# A minibinder against a DUF7662 domain

The target was a DUF7662 domain-containing protein, and the sequence used may be only one domain of it.

Target sequence: MSKYDGLRDHLRTRAGEVTYSLEEVADLVPGGLPPSAYRYPAWWSNGDRTHPHSRSWEDAGYAAYPDLALRRVRFVPAPPTAR

The site comprised Lys3 and Tyr4, a stretch including Pro34, Pro35, Ser36, Tyr40, Ala42 and Trp43, and a loop carrying Asp48, Thr50 and His51, with His53 just beyond.

Starting binder, 94 residues: NKSDEELAKKIIKKVVKKSTSFKTISEFISFIKKQIKKELKKMSSKKVIKKFLKKLHKALKKVMPKHLEAIVIAIEDVLEDYDINFDASFYEDD

Folding the sequences together gives this model.
């Protein structure tokens, strides 16, 4: 069980590309997002199963594309990664 | 029992060595997380772990400022893995 399960479950209810402010994403995560989520694009990297946060949106079928200058993230439907 | 300083030096030595050979930033973050967790096995409370990680962050930042992105992400991942609350004050120099 991960603090990011709420984000995964929320994204599973969506269809198509969605864009959120970082604060909207934080509201889906108990305790909010860590400082790196606001500061480093690498925190939002796709394809790395060692990060619980990236597993959450990828397990929901999405890839994340941040724009930290605008404090937003775009979630785009992506093909499932091989296991 | 080793001092916090001695445990931090052990982690730093390994992380500095790896910094010359990783292929992706994700690989490096994973490596840093692994080295930290090995030393945390001897620590029994969230307060002790948080204090150690704060000291470790300061030490790694000083030795490896160009790798700060990977260091910070790795430390935050560890804090979250141990269910330790933290915020931006974690990075302050007091």
């Amino acid at each position: 069980m991960s603090k990011y399960d709420g984000l995964r479950d929320h994204l599973r209810t969506r269809a198509g590309e969605v864009t959120y402010s970082l604060e909207e994403v934080a509201d889906l995560v108990p305790g909010g997002l860590p400082p790196s989520a606001y500061r480093y694009p690498a925190w939002w990297s796709n394809g790395d199963r060692t990060h619980p946060h990236s597993r959450s949106w990828e397990d929901a079928g999405y890839a994340a594309y941040p724009d930290l200058a605008l404090r937003r993230v775009r979630f785009v439907p992506a093909p499932p990664t091989a296991r | 029992n080793k001092s916090d300083e001695e445990l931090a030096k052990k982690i730093i030595k390994k992380v500095v060595k790896k910094s010359t050979s990783f292929k992706t930033i994700s690989e490096f973050i994973s490596f840093i997380k692994k080295q930290i967790k090995k030393e945390l096995k001897k620590m029994s409370s969230k307060k002790v772990i948080k204090k150690f990680l704060k000291k470790l962050h300061k030490a790694l930042k000083k030795v490896m400022p160009k790798h700060l992105e990977a260091i910070v992400i790795a430390i935050e991942d560890v804090l979250e893995d141990y269910d330790i609350n933290f915020d931006a004050s974690f990075y302050e120099d007091d």

The binder's helix 2 faced the Asp48 loop, helix 4 reached from Ala42 to Lys3, and the tail lay on Pro35. All structures and binding changes here were computed, not measured. Each mutant was built on, and compared with, the best design so far, called the working design.

## Ser36 and the surrounding surface

Swapped into the working design, E76L greatly impaired predicted binding. Glu76, in helix 4, had packed against the target's Pro34 and Ser36 and hydrogen-bonded to both the side chain and backbone of Ser36. Leucine cannot make those bonds, which may be why the mutant could not be placed reliably on the target.

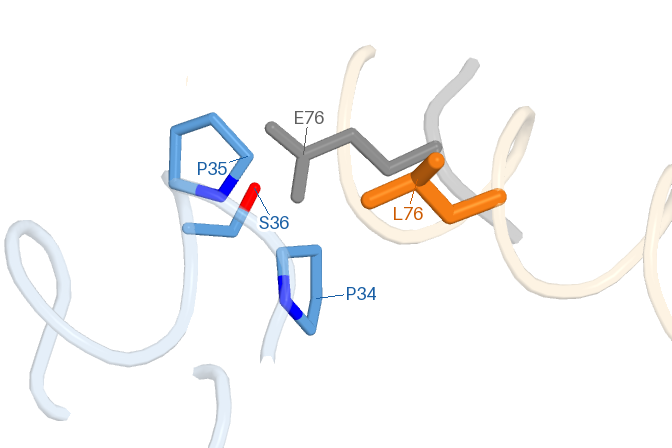
E76L beside Pro34, Pro35 and Ser36, with the old side chain gray, the new one orange and target residues blue. In every panel, a dashed line is a polar contact in that particular model; only those that persist from model to model count as bonds in the text.

With Y91K in the tail, predicted binding stayed put. Tyr91 had rested on the target's Pro35, whereas lysine found no lasting partner. The binder's Asp94 gained a salt bridge to the target's Arg39, possibly offsetting the loss. The mutation was not kept.

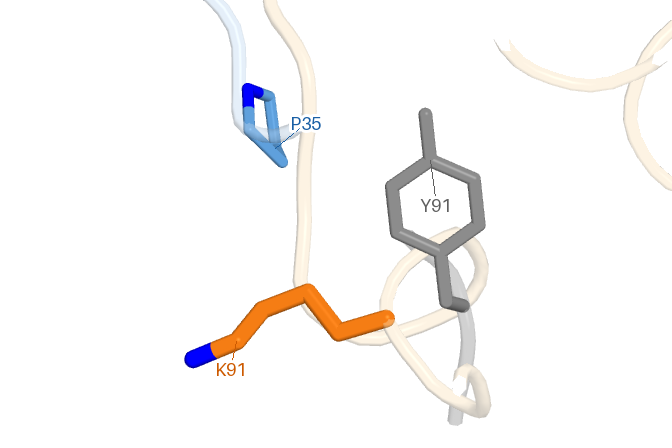
Y91K near the target's Pro35.

The S26K/V72I/I73Y mutant was predicted to bind far less tightly than the working design. Ser26 in helix 2 had hydrogen-bonded to the target's Asp48. In helix 4, Val72 had touched the target's Tyr40, and Ile73 had nestled against Tyr40, Ala42 and Trp43. No dependable complex emerged. Larger side chains may have crowded these contacts, but no single mutation could be blamed.

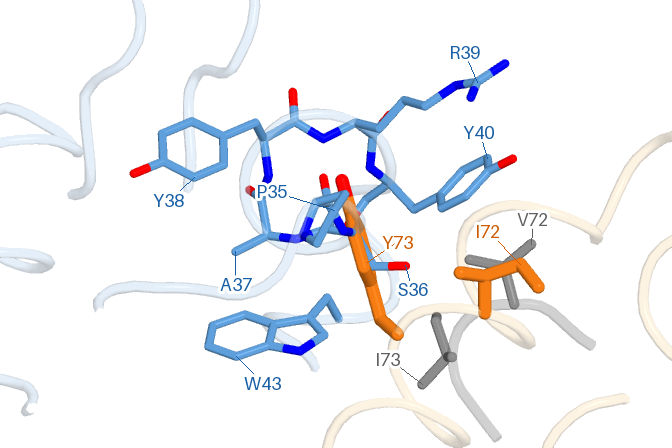
I73Y and V72I, laid onto the earlier design's pose, near the target's Ser36, Tyr40 and Trp43.

Against the target, E69L was predicted to perform on par with the working design. Glu69, in helix 4, had packed on the target's Tyr40 and Ala42 and hydrogen-bonded to the Ala42 backbone. Leucine kept only the packing, and the binder shifted. Its Leu68 reached Tyr40, while Ile73 left Tyr40, Ile29 left His51 and Lys33 lost its bond to the Thr50 backbone. This apparently even trade was not kept.

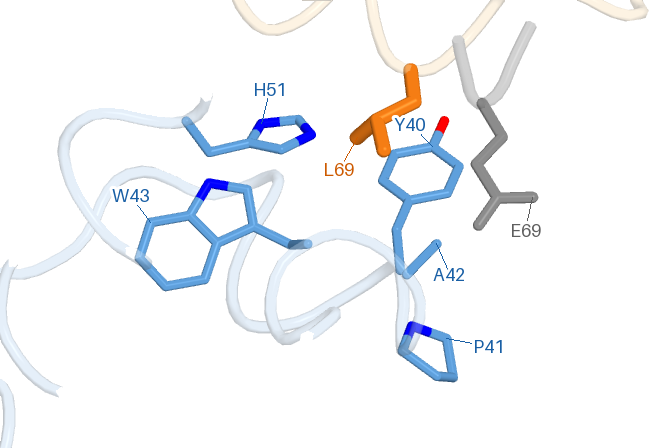
E69L beside the target's Tyr40, Pro41 and Ala42.

Introducing E76Q sharply weakened predicted binding. Glutamine has glutamate's shape and can hydrogen-bond, yet the contacts with the target's Pro34 and Ser36 gave way to an uncertain pose. This suggested that the negative charge mattered. Ser36 lies near the start of a helix, where exposed backbone NH groups tend to favor a carboxylate.

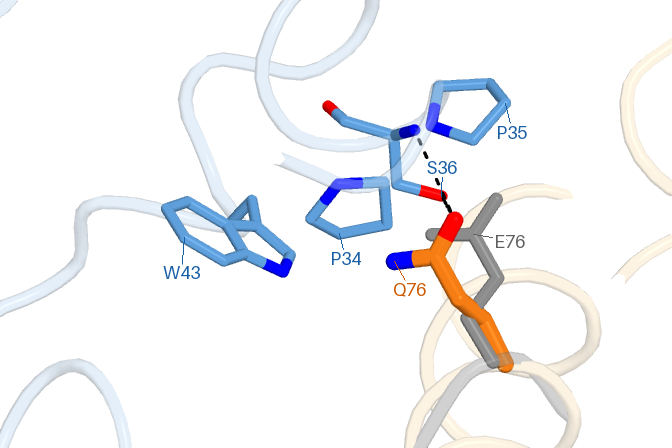
E76Q near the target's Pro34, Ser36 and Trp43.

## Tyr40, Pro35 and the histidine loop

When E69K was made, predicted binding went down. Where glutamate had lain against the target's Tyr40 and Ala42, lysine yielded no trustworthy placement. Since neutral leucine had been tolerated, the added positive charge seemed a likelier cause than the loss of the acid.

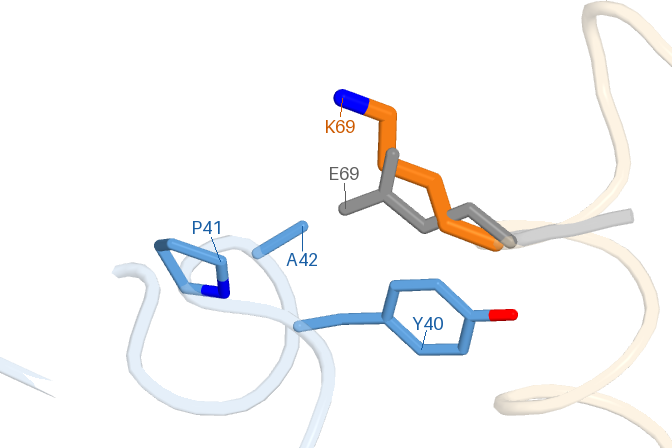
E69K beside the target's Tyr40, Pro41 and Ala42.

The E69R mutant was predicted to bind less tightly than the working design. It too exchanged glutamate's contacts with Tyr40 and Ala42 for an unsettled pose, supporting the inference that this patch of the target disfavors long, positive side chains.

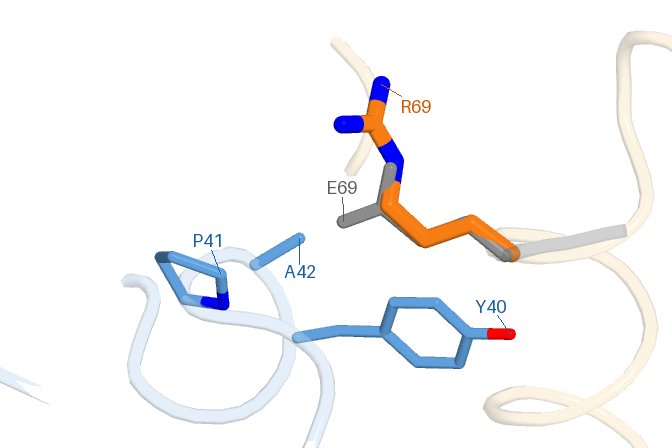
E69R near the target's Tyr40, Pro41 and Ala42.

A88R performed about as well as the working design in the prediction. Ala88, in the tail, had only grazed the target's Pro35, and arginine made no persistent contact, so little seemed to be lost or gained. The starting binder remained the working design.

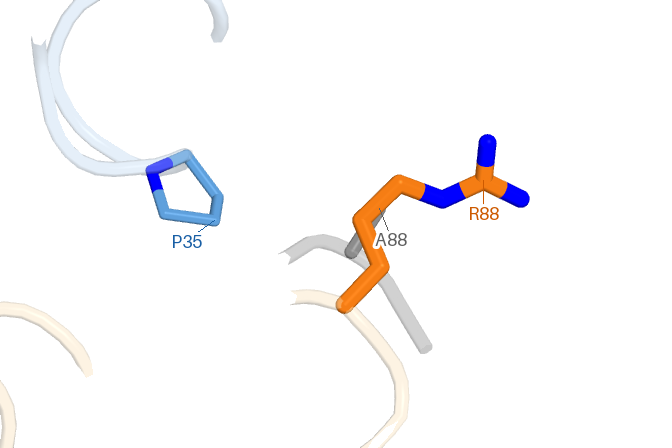
A88R near the target's Pro35.

Placed in the working design, D77E greatly boosted predicted binding. Asp77, in helix 4, had hydrogen-bonded to the target's His51. Glutamate, one methylene longer, kept that bond and also packed against His51 and His53. The binder's Ser26 and Ser30 gained hydrogen bonds to His51 as well. The extra reach probably let helices 2 and 4 close around this histidine together, and the mutant became the working design.

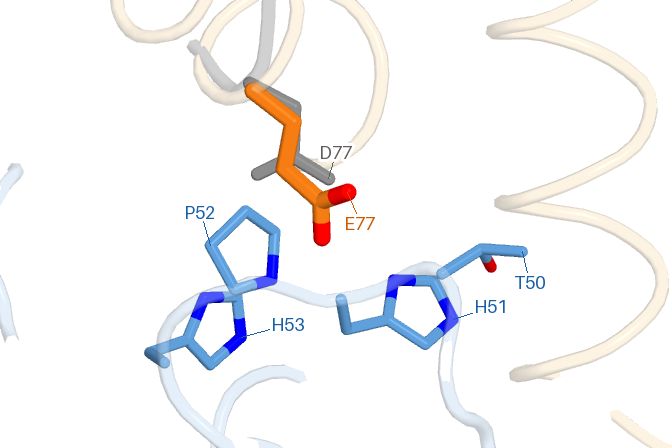
D77E beside the target's Thr50, His51, Pro52 and His53.

On making A88M, predicted binding held level. Methionine packed on the target's Pro35, which alanine had only brushed. As arginine had also made little difference, this tail position appeared permissive, and alanine stayed.

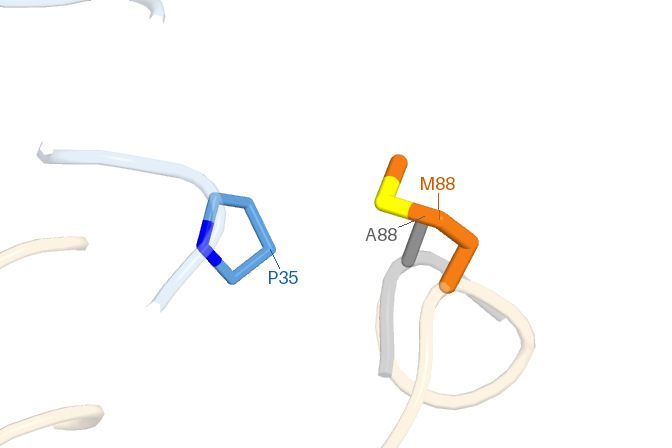
A88M beside the target's Pro35.

## Across the helices and tail

The E76Y mutant was expected to bind much less tightly than the working design. A bulky, neutral ring replaced the carboxylate bonded to the target's Ser36, and the pose became unreliable. Like leucine and glutamine, tyrosine lacked the charge this spot seemed to need.

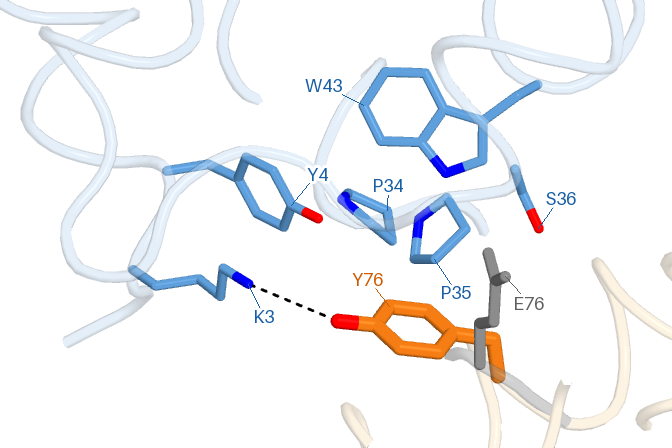
E76Y among the target's Tyr4, Pro34, Ser36 and Trp43.

Against the target, E27K was predicted to perform better than the working design. In helix 2, both the old glutamate and the new lysine only skimmed the target's Asp48, so direct contacts did not explain the gain. Reversing the charge may have turned repulsion from that aspartate into attraction. E27K was carried forward alongside D77E.

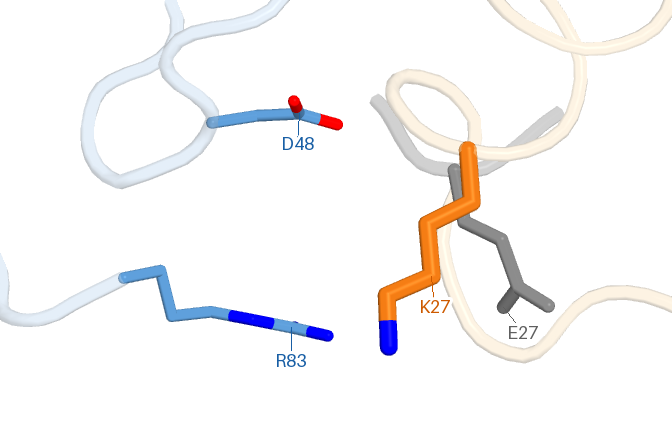
E27K with the target's Asp48 and Arg83.

Swapped in together, V72W/E80I/A88P severely impaired predicted binding, leaving no credible pose. Val72 had packed on the target's Tyr40, and Ala88 had lain at the edge of Pro35. Glu80, in helix 4, had formed a salt bridge with the target's Lys3 and a hydrogen bond with Tyr4, neither of which isoleucine can make. Tryptophan's bulk or proline's rigidity could also have contributed, and the effects could not be separated.

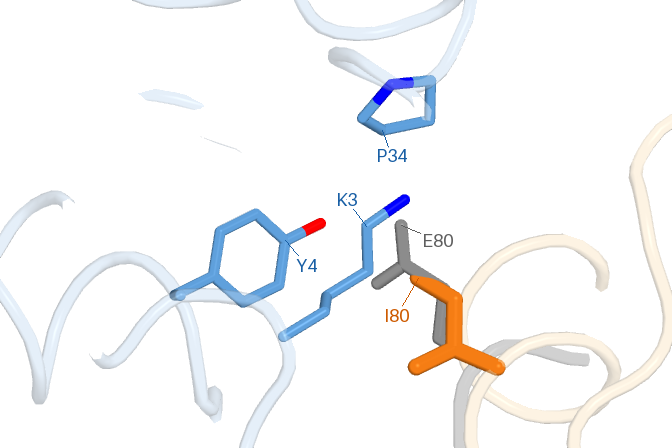
E80I near the target's Lys3, Tyr4 and Pro34.

With V16A, predicted binding stayed where it was. Neither side chain at this helix 1 position held a contact with the target. Elsewhere, the binder's Ser30 gained a hydrogen bond to Asp48 and its Lys33 one to the Thr50 backbone, without evident benefit. Valine was retained.

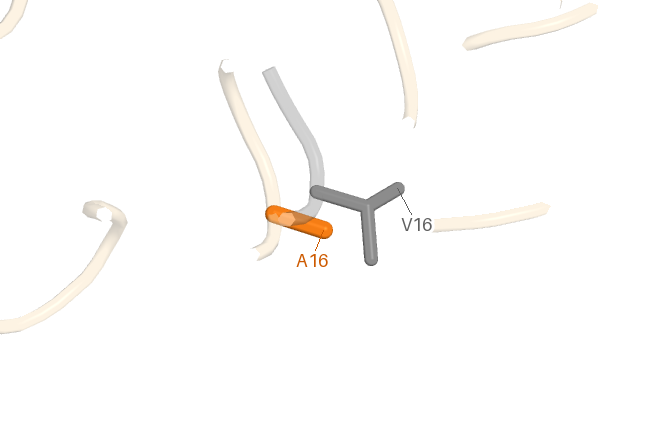
V16A, with no target residue close enough to be drawn.

The E69W mutant was predicted to bind far less tightly than the working design. Tryptophan packed on the target's Tyr40 and Ala42, as glutamate had. The binder's Ser26 gained packing on His51 but lost its hydrogen bond to Asp48. These small changes hardly explained so large a drop, though the big ring may have fitted poorly where leucine had been tolerated.

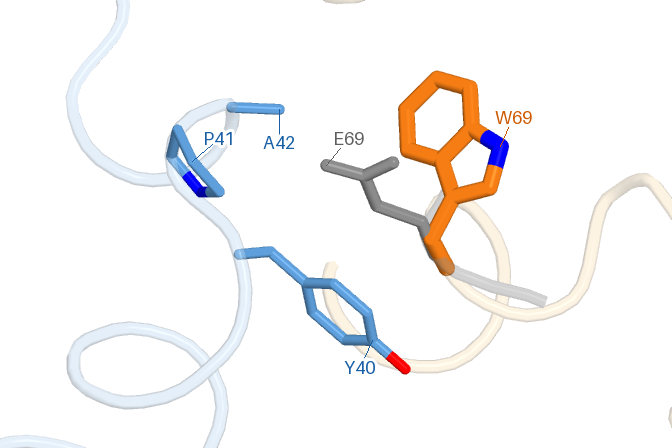
E69W beside the target's Tyr40, Pro41 and Ala42.

E76D/F86H/E92N outperformed the working design in predicted binding. The shorter Asp76 gave up packing on the target's Ser36 but kept its hydrogen bonds there and its contact with Pro34, while the binder's Ile73 now touched Ser36. In the tail, His86 lay on Pro35 alone, where phenylalanine had also covered Pro34. Position 92 had no stable partner before or after. The result fitted a need for an acid at position 76, but no single mutation could be credited. All three were kept.

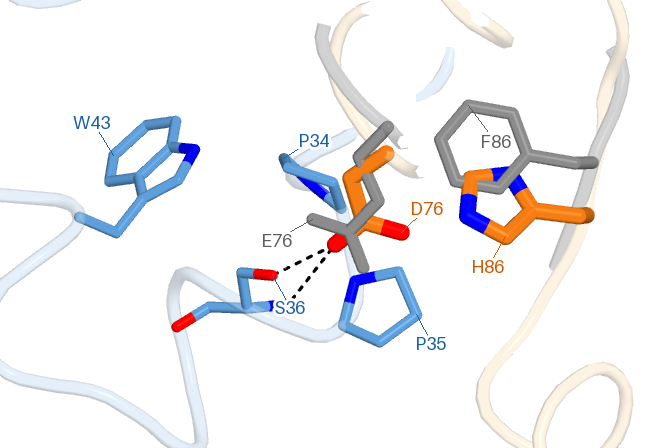
E76D and F86H near the target's Pro34, Pro35, Ser36 and Trp43.

## The resulting interface

The best design carried E27K/E76D/D77E/F86H/E92N. Its interface was modelled with confidence, and it was predicted to bind far better than the starting binder.

Final sequence: NKSDEELAKKIIKKVVKKSTSFKTISKFISFIKKQIKKELKKMSSKKVIKKFLKKLHKALKKVMPKHLEAIVIAIDEVLEDYDINHDASFYNDD

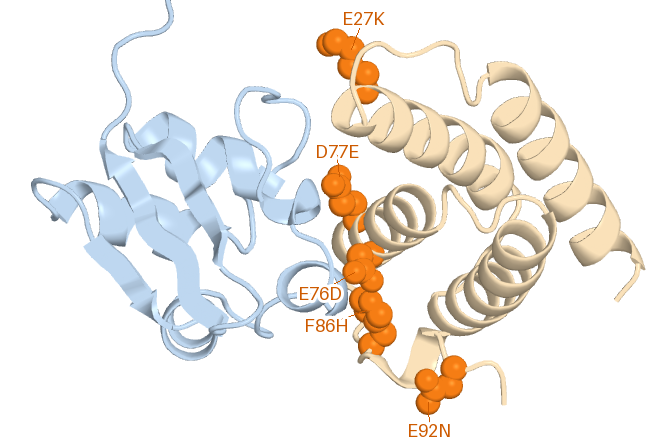
The final complex, with the target pale blue, the binder pale orange and side chains that differ from the start as orange spheres.

The predictions favored a row of acids along the binder's helix 4. Position 76 called for a carboxylate to hydrogen-bond with the target's Ser36, and leucine, glutamine and tyrosine there were all strongly disfavored. Position 77 did much better with glutamate than aspartate, reaching His51 and His53 while the binder's Ser26 and Ser30 also bonded to His51. Glu80 paired with the target's Lys3 and Tyr4, although it was never tested alone.

On the target's Tyr40 and Ala42 patch, the predictions accepted glutamate or leucine at binder position 69 and argued against lysine, arginine and especially tryptophan. Val72 and Ile73 supplied compact hydrophobic packing, and were altered only in combinations that fared poorly. Near the target's Asp48, lysine was preferred to glutamate at position 27. Tail positions 88 and 91, around Pro35, tolerated the single mutations tried but gained nothing from them.